# Fitting a minibinder to a LigA domain

How does a small helical protein hold a surface where greasy and polar groups sit side by side? It has to cover aromatic rings and prolines without leaving nearby histidines and charged side chains cut off from water or a partner. That is the problem posed by this site on an extradiol ring-cleavage dioxygenase LigAB LigA subunit domain-containing protein from a Hyphomicrobiales bacterium.

Target sequence: MSAYQINKLCHRVYHDIPFREAVKADPANAVKDWPLTDEQRKALLEGDVKRLYEWGTHPFLLAHFTRWGLFGLTPALYAERIKDAKDPVV

Starting binder, 73 residues: MSYSDEQLKDMAFAIFELLREIKDPKVRERLAKEMRETAKEFLKNSDNPEEAEFYIEKFDKLFDEVLEALKKQ

A model of the two together, with the target as the first chain:
């Protein structure tokens, strides 16, 4: 499964402060119209770092979710969820 | 997109805060390397190629400081 759209969403979170605040306030509503599969949307909303990383989401971009507390993520939770993640093919 | 020195420092600090939570040194080293690589890919998307190289060079130096700080914890 390609992480292309997930990586684009991460890019927008970094550069678009109103979008970042919308994700913080109501994450399900903020991402509902993004071109994601149901599986991708679920992993994002759950802060499933392992699946997102294994699909090819850039770990640098994912780390910024913890910077702003998005999708319930903290540095400790990211670290816990990434510890058993396997390197993505792409 | 342009990046200030403060923004580059904030990026490096966010990475430091995350990597110091990873207790397994093999996992931390792998992820640090991938974060360095994917941060450079992110910085390459600036509007000006000469600026991108400048931001990448500054970020690399800051990342070296992150790696040194992790050794001291």

All structures and outcomes here are computed, not measured, so real binding may differ. Each variant is made from the best design so far, called the working design, and compared with it.

## 1. What does Y3T do in the binder's opening loop?

Predicted binding is reduced. The binder's Tyr3 lies against target Tyr14 and His15, whereas threonine makes no steady contact and is probably too short to reach those rings. Binder Met1 also leaves His15, and binder Thr38 loses its hydrogen bond to the target backbone. The starting sequence remains the working design.

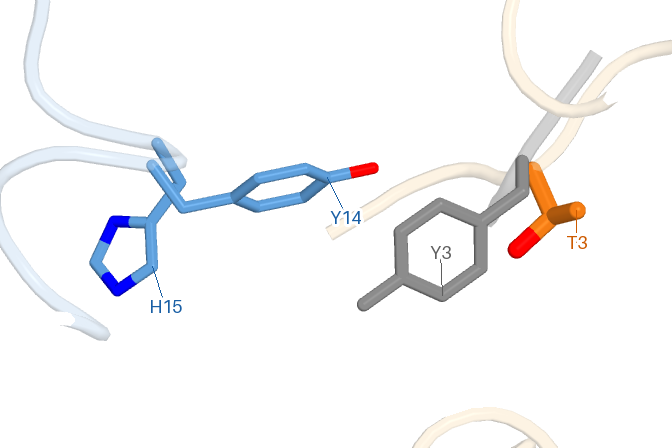
Y3T near target Tyr14 and His15, with the old side chain in gray, the new one in orange and target residues in blue. Throughout, dashed lines are the polar contacts of just the one model drawn; some don't hold up in repeat predictions, and the text doesn't count them.

## 2. What follows from D10W in the first helix?

Predicted binding is sharply reduced, and the binder can no longer be placed reliably. Its Asp10 forms a salt bridge with target Arg67. Tryptophan removes the negative charge and adds a large ring, and either could be responsible. Asp10 stays.

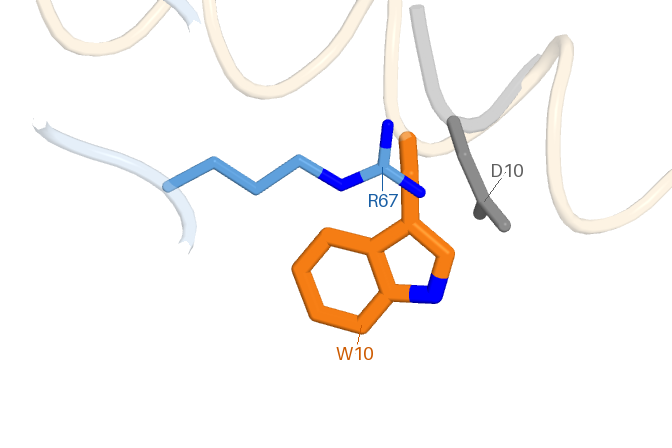
D10W beside target Arg67.

## 3. How does T38I fare in the second helix?

It greatly reduces predicted binding, leaving no dependable pose. Binder Thr38 rests on target His58 and Pro59 and hydrogen-bonds to the backbone of Phe60. Isoleucine is bulkier and has no hydroxyl, so it may crowd a spot where the two chains come close. The change is dropped.

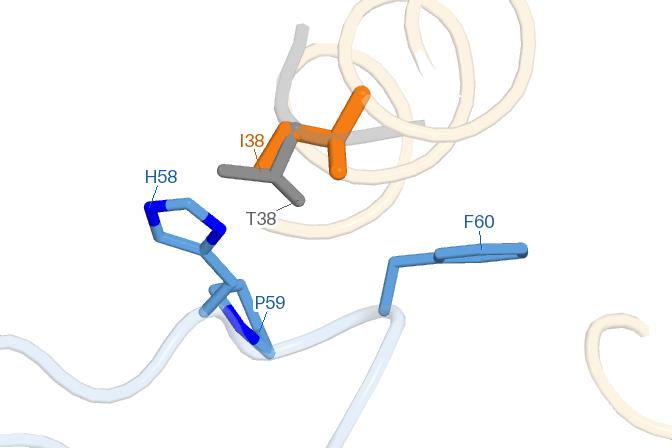
T38I with target His58, Pro59 and Phe60.

## 4. What happens when Y3I, I22R and A39I come together?

Predicted binding is heavily reduced, and the variant is discarded. In the working design, Tyr3 meets target Tyr14 and His15, Ile22 meets target Ala79, and Ala39 meets target Phe60. The changes remove a ring, put a charge at a nonpolar contact and add bulk beside Phe60. With no trustworthy pose, the cause cannot be singled out.

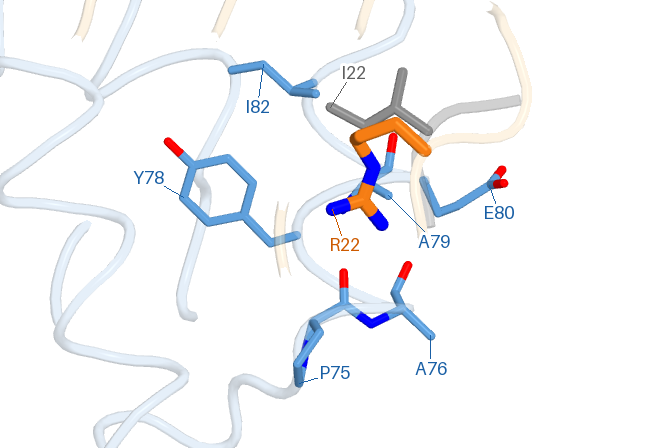
I22R, with the variant laid onto the earlier pose, near target Pro75, Ala76, Tyr78, Ala79, Glu80 and Ile82.

## 5. What about Y3E in the opening loop?

The result is reduced predicted binding, so Tyr3 is kept. Like threonine, glutamate holds no steady contact with target Tyr14 or His15. Binder Met1 again leaves His15, and the salt bridge from binder Asp10 to target Arg67 disappears. Both results suggest that the tyrosine ring helps seat this end of the starting binder.

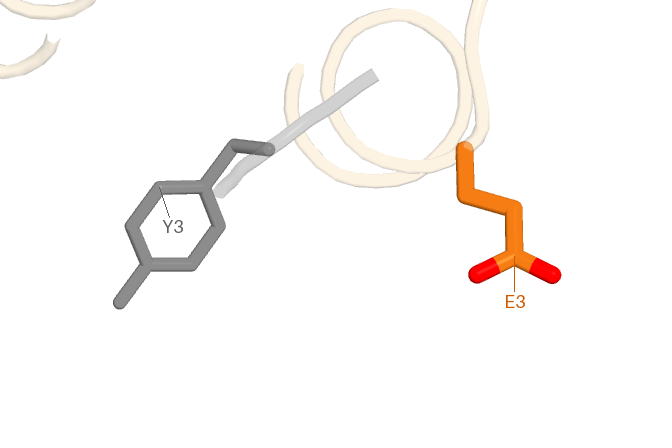
Y3E, with the old binder laid onto the new pose and no target residue close enough to draw.

## 6. What does M35Y do in the second helix?

Predicted binding is essentially unchanged. Binder Met35 touches target Pro59 and Tyr78, while tyrosine lies against Phe60, Ala63 and His64. Binder Ala14 gains contact with His64, but binder Ile15 leaves Phe60 and Tyr3 loses its target contacts. Gains and losses appear to cancel, and the working design keeps Met35.

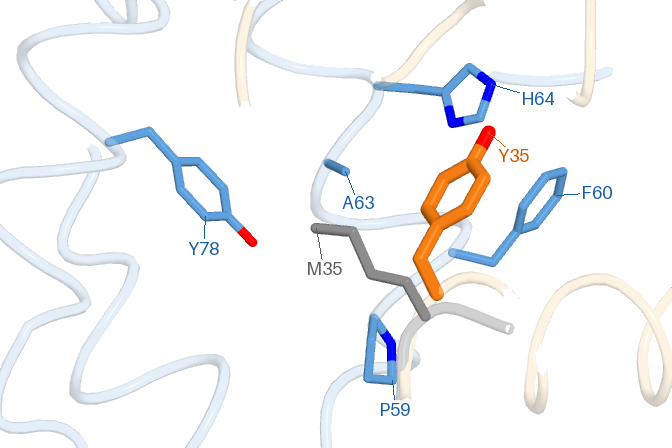
M35Y among target Pro59, Phe60, Ala63, His64 and Tyr78.

## 7. How does I15V affect the first helix?

Predicted binding is improved, and this variant becomes the working design. Valine touches target Phe60 as isoleucine does, and Phe59 in the binder's third helix now reaches the same ring. Removing one carbon may let the binder's nonpolar side chains settle more closely around it.

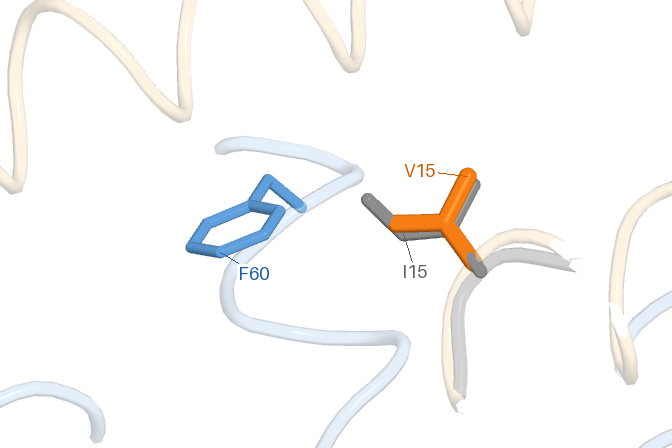
I15V beside target Phe60.

## 8. What comes of M1N, M11D and F42H?

Together they reduce predicted binding by a wide margin and are not kept. Binder Asn1 lacks methionine's contact with target His15. Binder Asp11 still touches target Tyr14 and Phe60, adding a hydrogen bond to Tyr14 and a salt bridge to Arg67. Binder His42 keeps phenylalanine's contacts with target His11, Tyr14 and His15 but misses Phe60 and Leu61. The new polar bonds probably cannot repay the lost nonpolar cover, though no change is isolated.

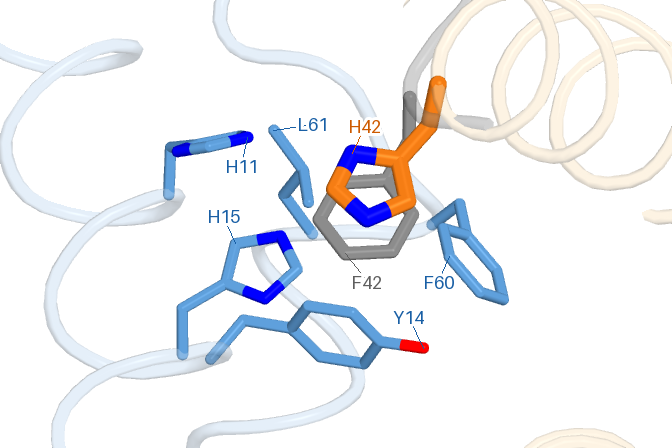
F42H with target His11, Tyr14, His15, Phe60 and Leu61.

## 9. What is the effect of S46N with F59L?

The pair improves predicted binding and enters the working design. Binder position 46, in a loop, has no steady target contact before or after. In the third helix, leucine gives up phenylalanine's steady contact with target Phe60. Meanwhile binder Phe63 reaches that ring, and binder Met35 gains target Phe60 and Ala63. Repacking may explain the gain, but neither change can be credited alone.

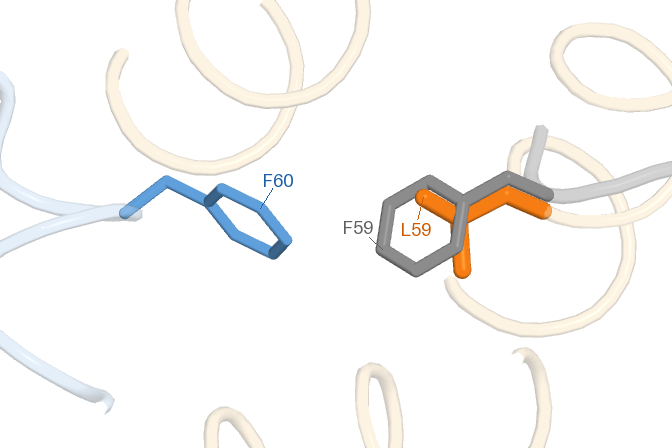
F59L near target Phe60.

## 10. How do E17I and A39E fare together?

Predicted binding is much reduced, and both are set aside. In the first helix, Ile17 turns glutamate's glancing touch on target Pro75 into a steady contact. In the second, Glu39 lies against target Phe60 in place of alanine, and binder Met35 loses target Ala63. A carboxylate pressed against a nonpolar ring is the likelier culprit, since it must shed water there.

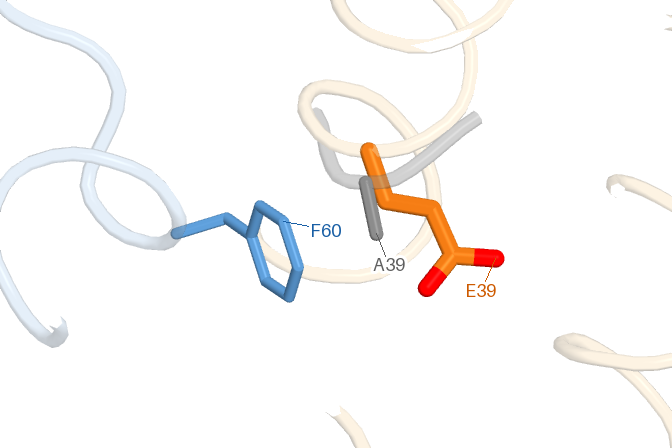
A39E beside target Phe60.

## 11. What do E21D, A39E and F42P do as a set?

They leave predicted binding severely reduced, with no credible pose, and are dropped. Aspartate shortens binder Glu21, which rests on target Pro75 and Ala76, and Glu39 again brings charge to the position facing target Phe60. Proline removes binder Phe42's broad contact with the target and may bend the second helix. Any of these could contribute.

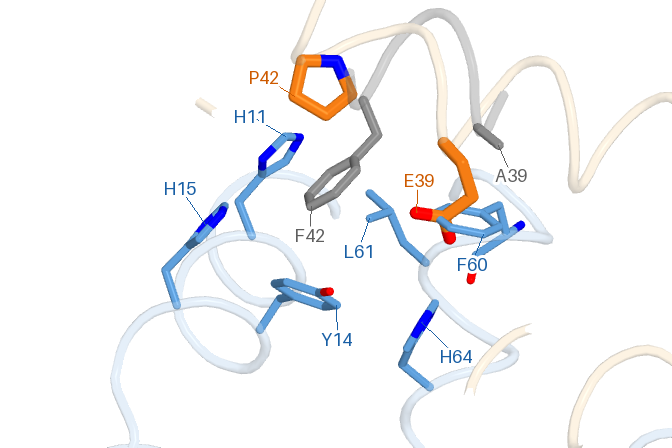
F42P and A39E, with the variant laid onto the earlier pose, near target His11, Tyr14, His15, Phe60, Leu61 and His64.

## 12. What results from Y3N, E34I and T38Q?

A large reduction in predicted binding follows, so the working design stands. Binder Asn3 loses tyrosine's contact with target Tyr14 and its hydrogen bond to His15. Binder Ile34 touches target Pro59 and removes a like-charge pairing with Asp87, but forfeits glutamate's hydrogen bond to Tyr53. Binder Gln38 keeps threonine's contacts and also presses on target Phe60. Lost hydrogen bonds and extra bulk are both plausible causes.

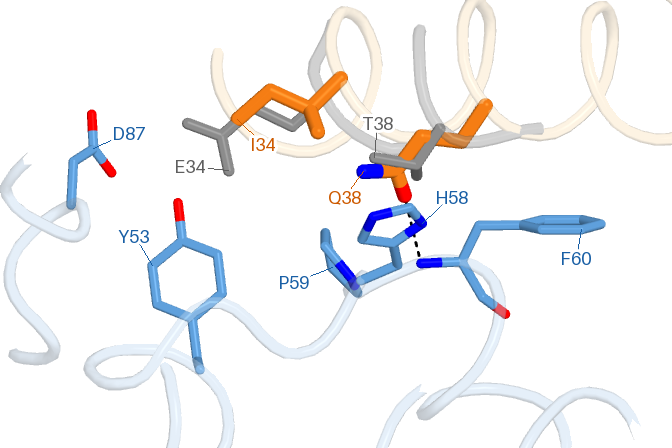
T38Q and E34I with target Tyr53, His58, Pro59, Phe60 and Asp87.

## 13. What happens with M11D, V27F and T38S?

Predicted binding is strongly reduced, and none is carried forward. Binder Asp11 again bonds to target Tyr14 and Arg67 while lying against Phe60. In the second helix, Phe27 reaches target Ile82 and Lys83, where valine only grazes Lys83. Binder Ser38 loses threonine's contact with target His58 and its hydrogen bond to the Phe60 backbone. That loss or the charge beside Phe60 may outweigh the added contacts.

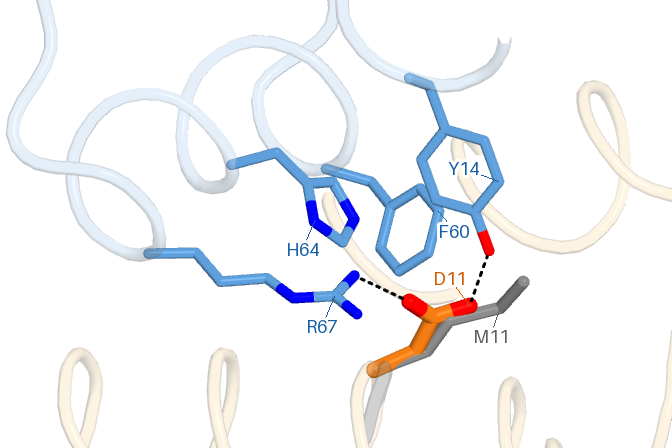
M11D with target Tyr14, Phe60, His64 and Arg67.

## 14. How do M1L, E21K and F42Y play out?

Predicted binding is reduced drastically, no reliable pose emerges, and the variant is dropped. Leucine reshapes the binder residue touching target His15, and lysine reverses the charge beside target Pro75 and Ala76. Tyrosine adds a hydroxyl to binder Phe42, which is surrounded by target side chains and may have no room for it. The three effects cannot be separated.

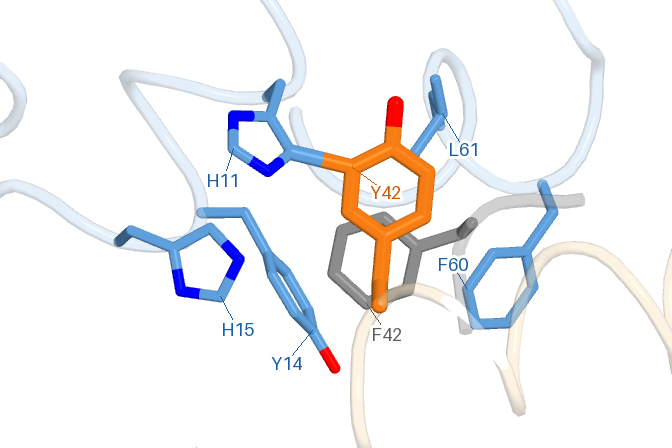
F42Y among target His11, Tyr14, His15, Phe60 and Leu61.

## 15. What does M35I do in the second helix?

It improves predicted binding and joins the working design. Binder Met35 by now touches target Pro59, Phe60, Ala63 and Tyr78, while isoleucine keeps only Pro59 and Phe60. The contacts alone do not explain the gain. A compact, less flexible side chain may simply fit this spot better.

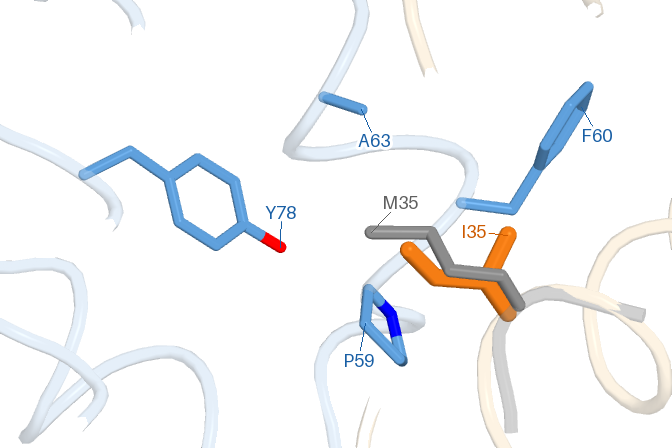
M35I with target Pro59, Phe60, Ala63 and Tyr78.

## 16. What is the outcome of M11D with F54E?

Predicted binding is again greatly reduced, and the pair is discarded. Binder Asp11 bonds to target Tyr14 and Arg67 and sits against Phe60 and His64. Position 54, in the binder's third helix, makes no steady target contact either way, though glutamate could disturb the fold. Every variant with Asp11 fares poorly, which suggests that methionine suits the spot better, but the change is never tested alone.

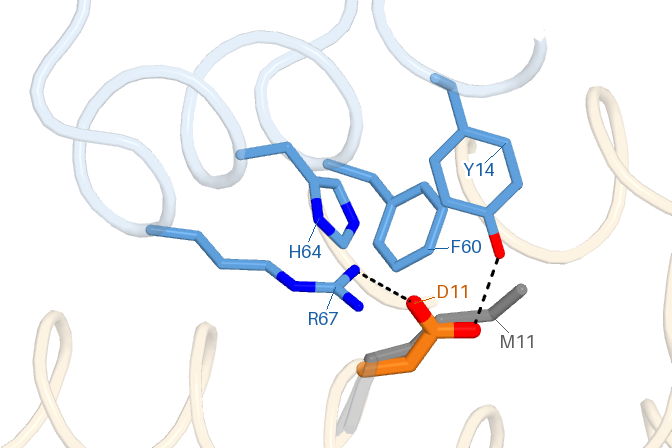
M11D beside target Tyr14, Phe60, His64 and Arg67.

## 17. What do A14T, T38A and L59F do together?

Predicted binding is improved, and all three are kept. Binder Thr14 retains alanine's contact with target Arg67 and adds His64. Binder Ala38 loses threonine's hydrogen bond to the Phe60 backbone, but stays on target His58 and Pro59 and bonds to His58 through its own backbone. Restored binder Phe59 meets target Phe60 again. The credit cannot be divided, but position 38 evidently can do without a hydroxyl, so bulk is the likelier problem with T38I.

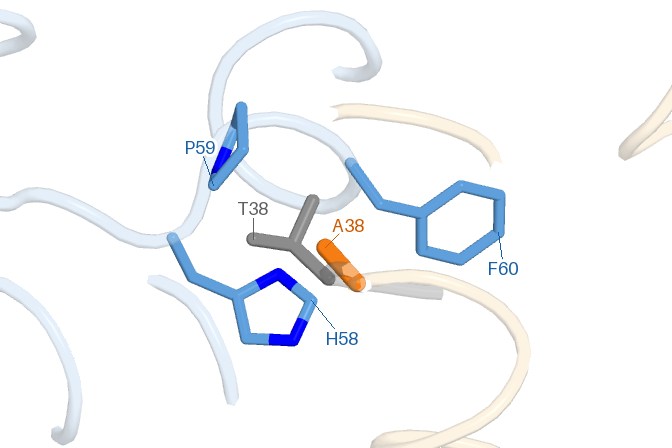
T38A with target His58, Pro59 and Phe60.

## What does this target want from a binder?

The last variant is the best overall, with a confidently modelled interface and predicted binding greatly improved over the start. It carries A14T, I15V, M35I, T38A and S46N.

Final binder: MSYSDEQLKDMAFTVFELLREIKDPKVRERLAKEIREAAKEFLKNNDNPEEAEFYIEKFDKLFDEVLEALKKQ

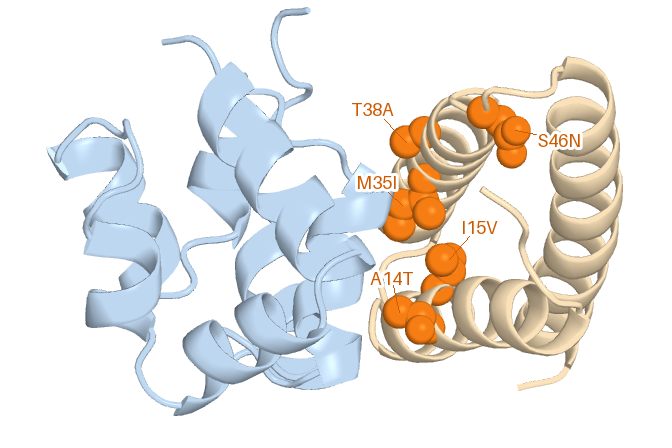
The whole final complex, with the target in pale blue, the binder in pale orange and side chains that differ from the start as orange spheres.

The predictions favor a close nonpolar fit around target Phe60, supplied by binder Met11, Val15, Ile35, Ala39, Phe42 and Phe59. Modest branched side chains do best among those tried at 15 and 35, and a small one appears to suit 38. Binder Phe42 also spans target His11, Tyr14, His15 and Leu61, while binder Leu18 covers target Ala63, Pro75 and Tyr78. Tyrosine is favored at binder position 3, although it has no steady contact in the final model.

Around this patch, the favored design keeps polar partners: binder Asp10 with target Arg67, binder Arg30 with target Asp87 and the Ala85 backbone, binder Glu34 with target Tyr53, and binder Glu41 with target His58.

The predictions argue against tryptophan at binder position 10 and bulk at 38. On the less certain evidence of combined changes, they also disfavor acids at 11 and 39 and replacing Phe42. Extra contacts are a poor guide here, since new polar bonds can accompany weaker predicted binding and a side chain that touches less can fare better.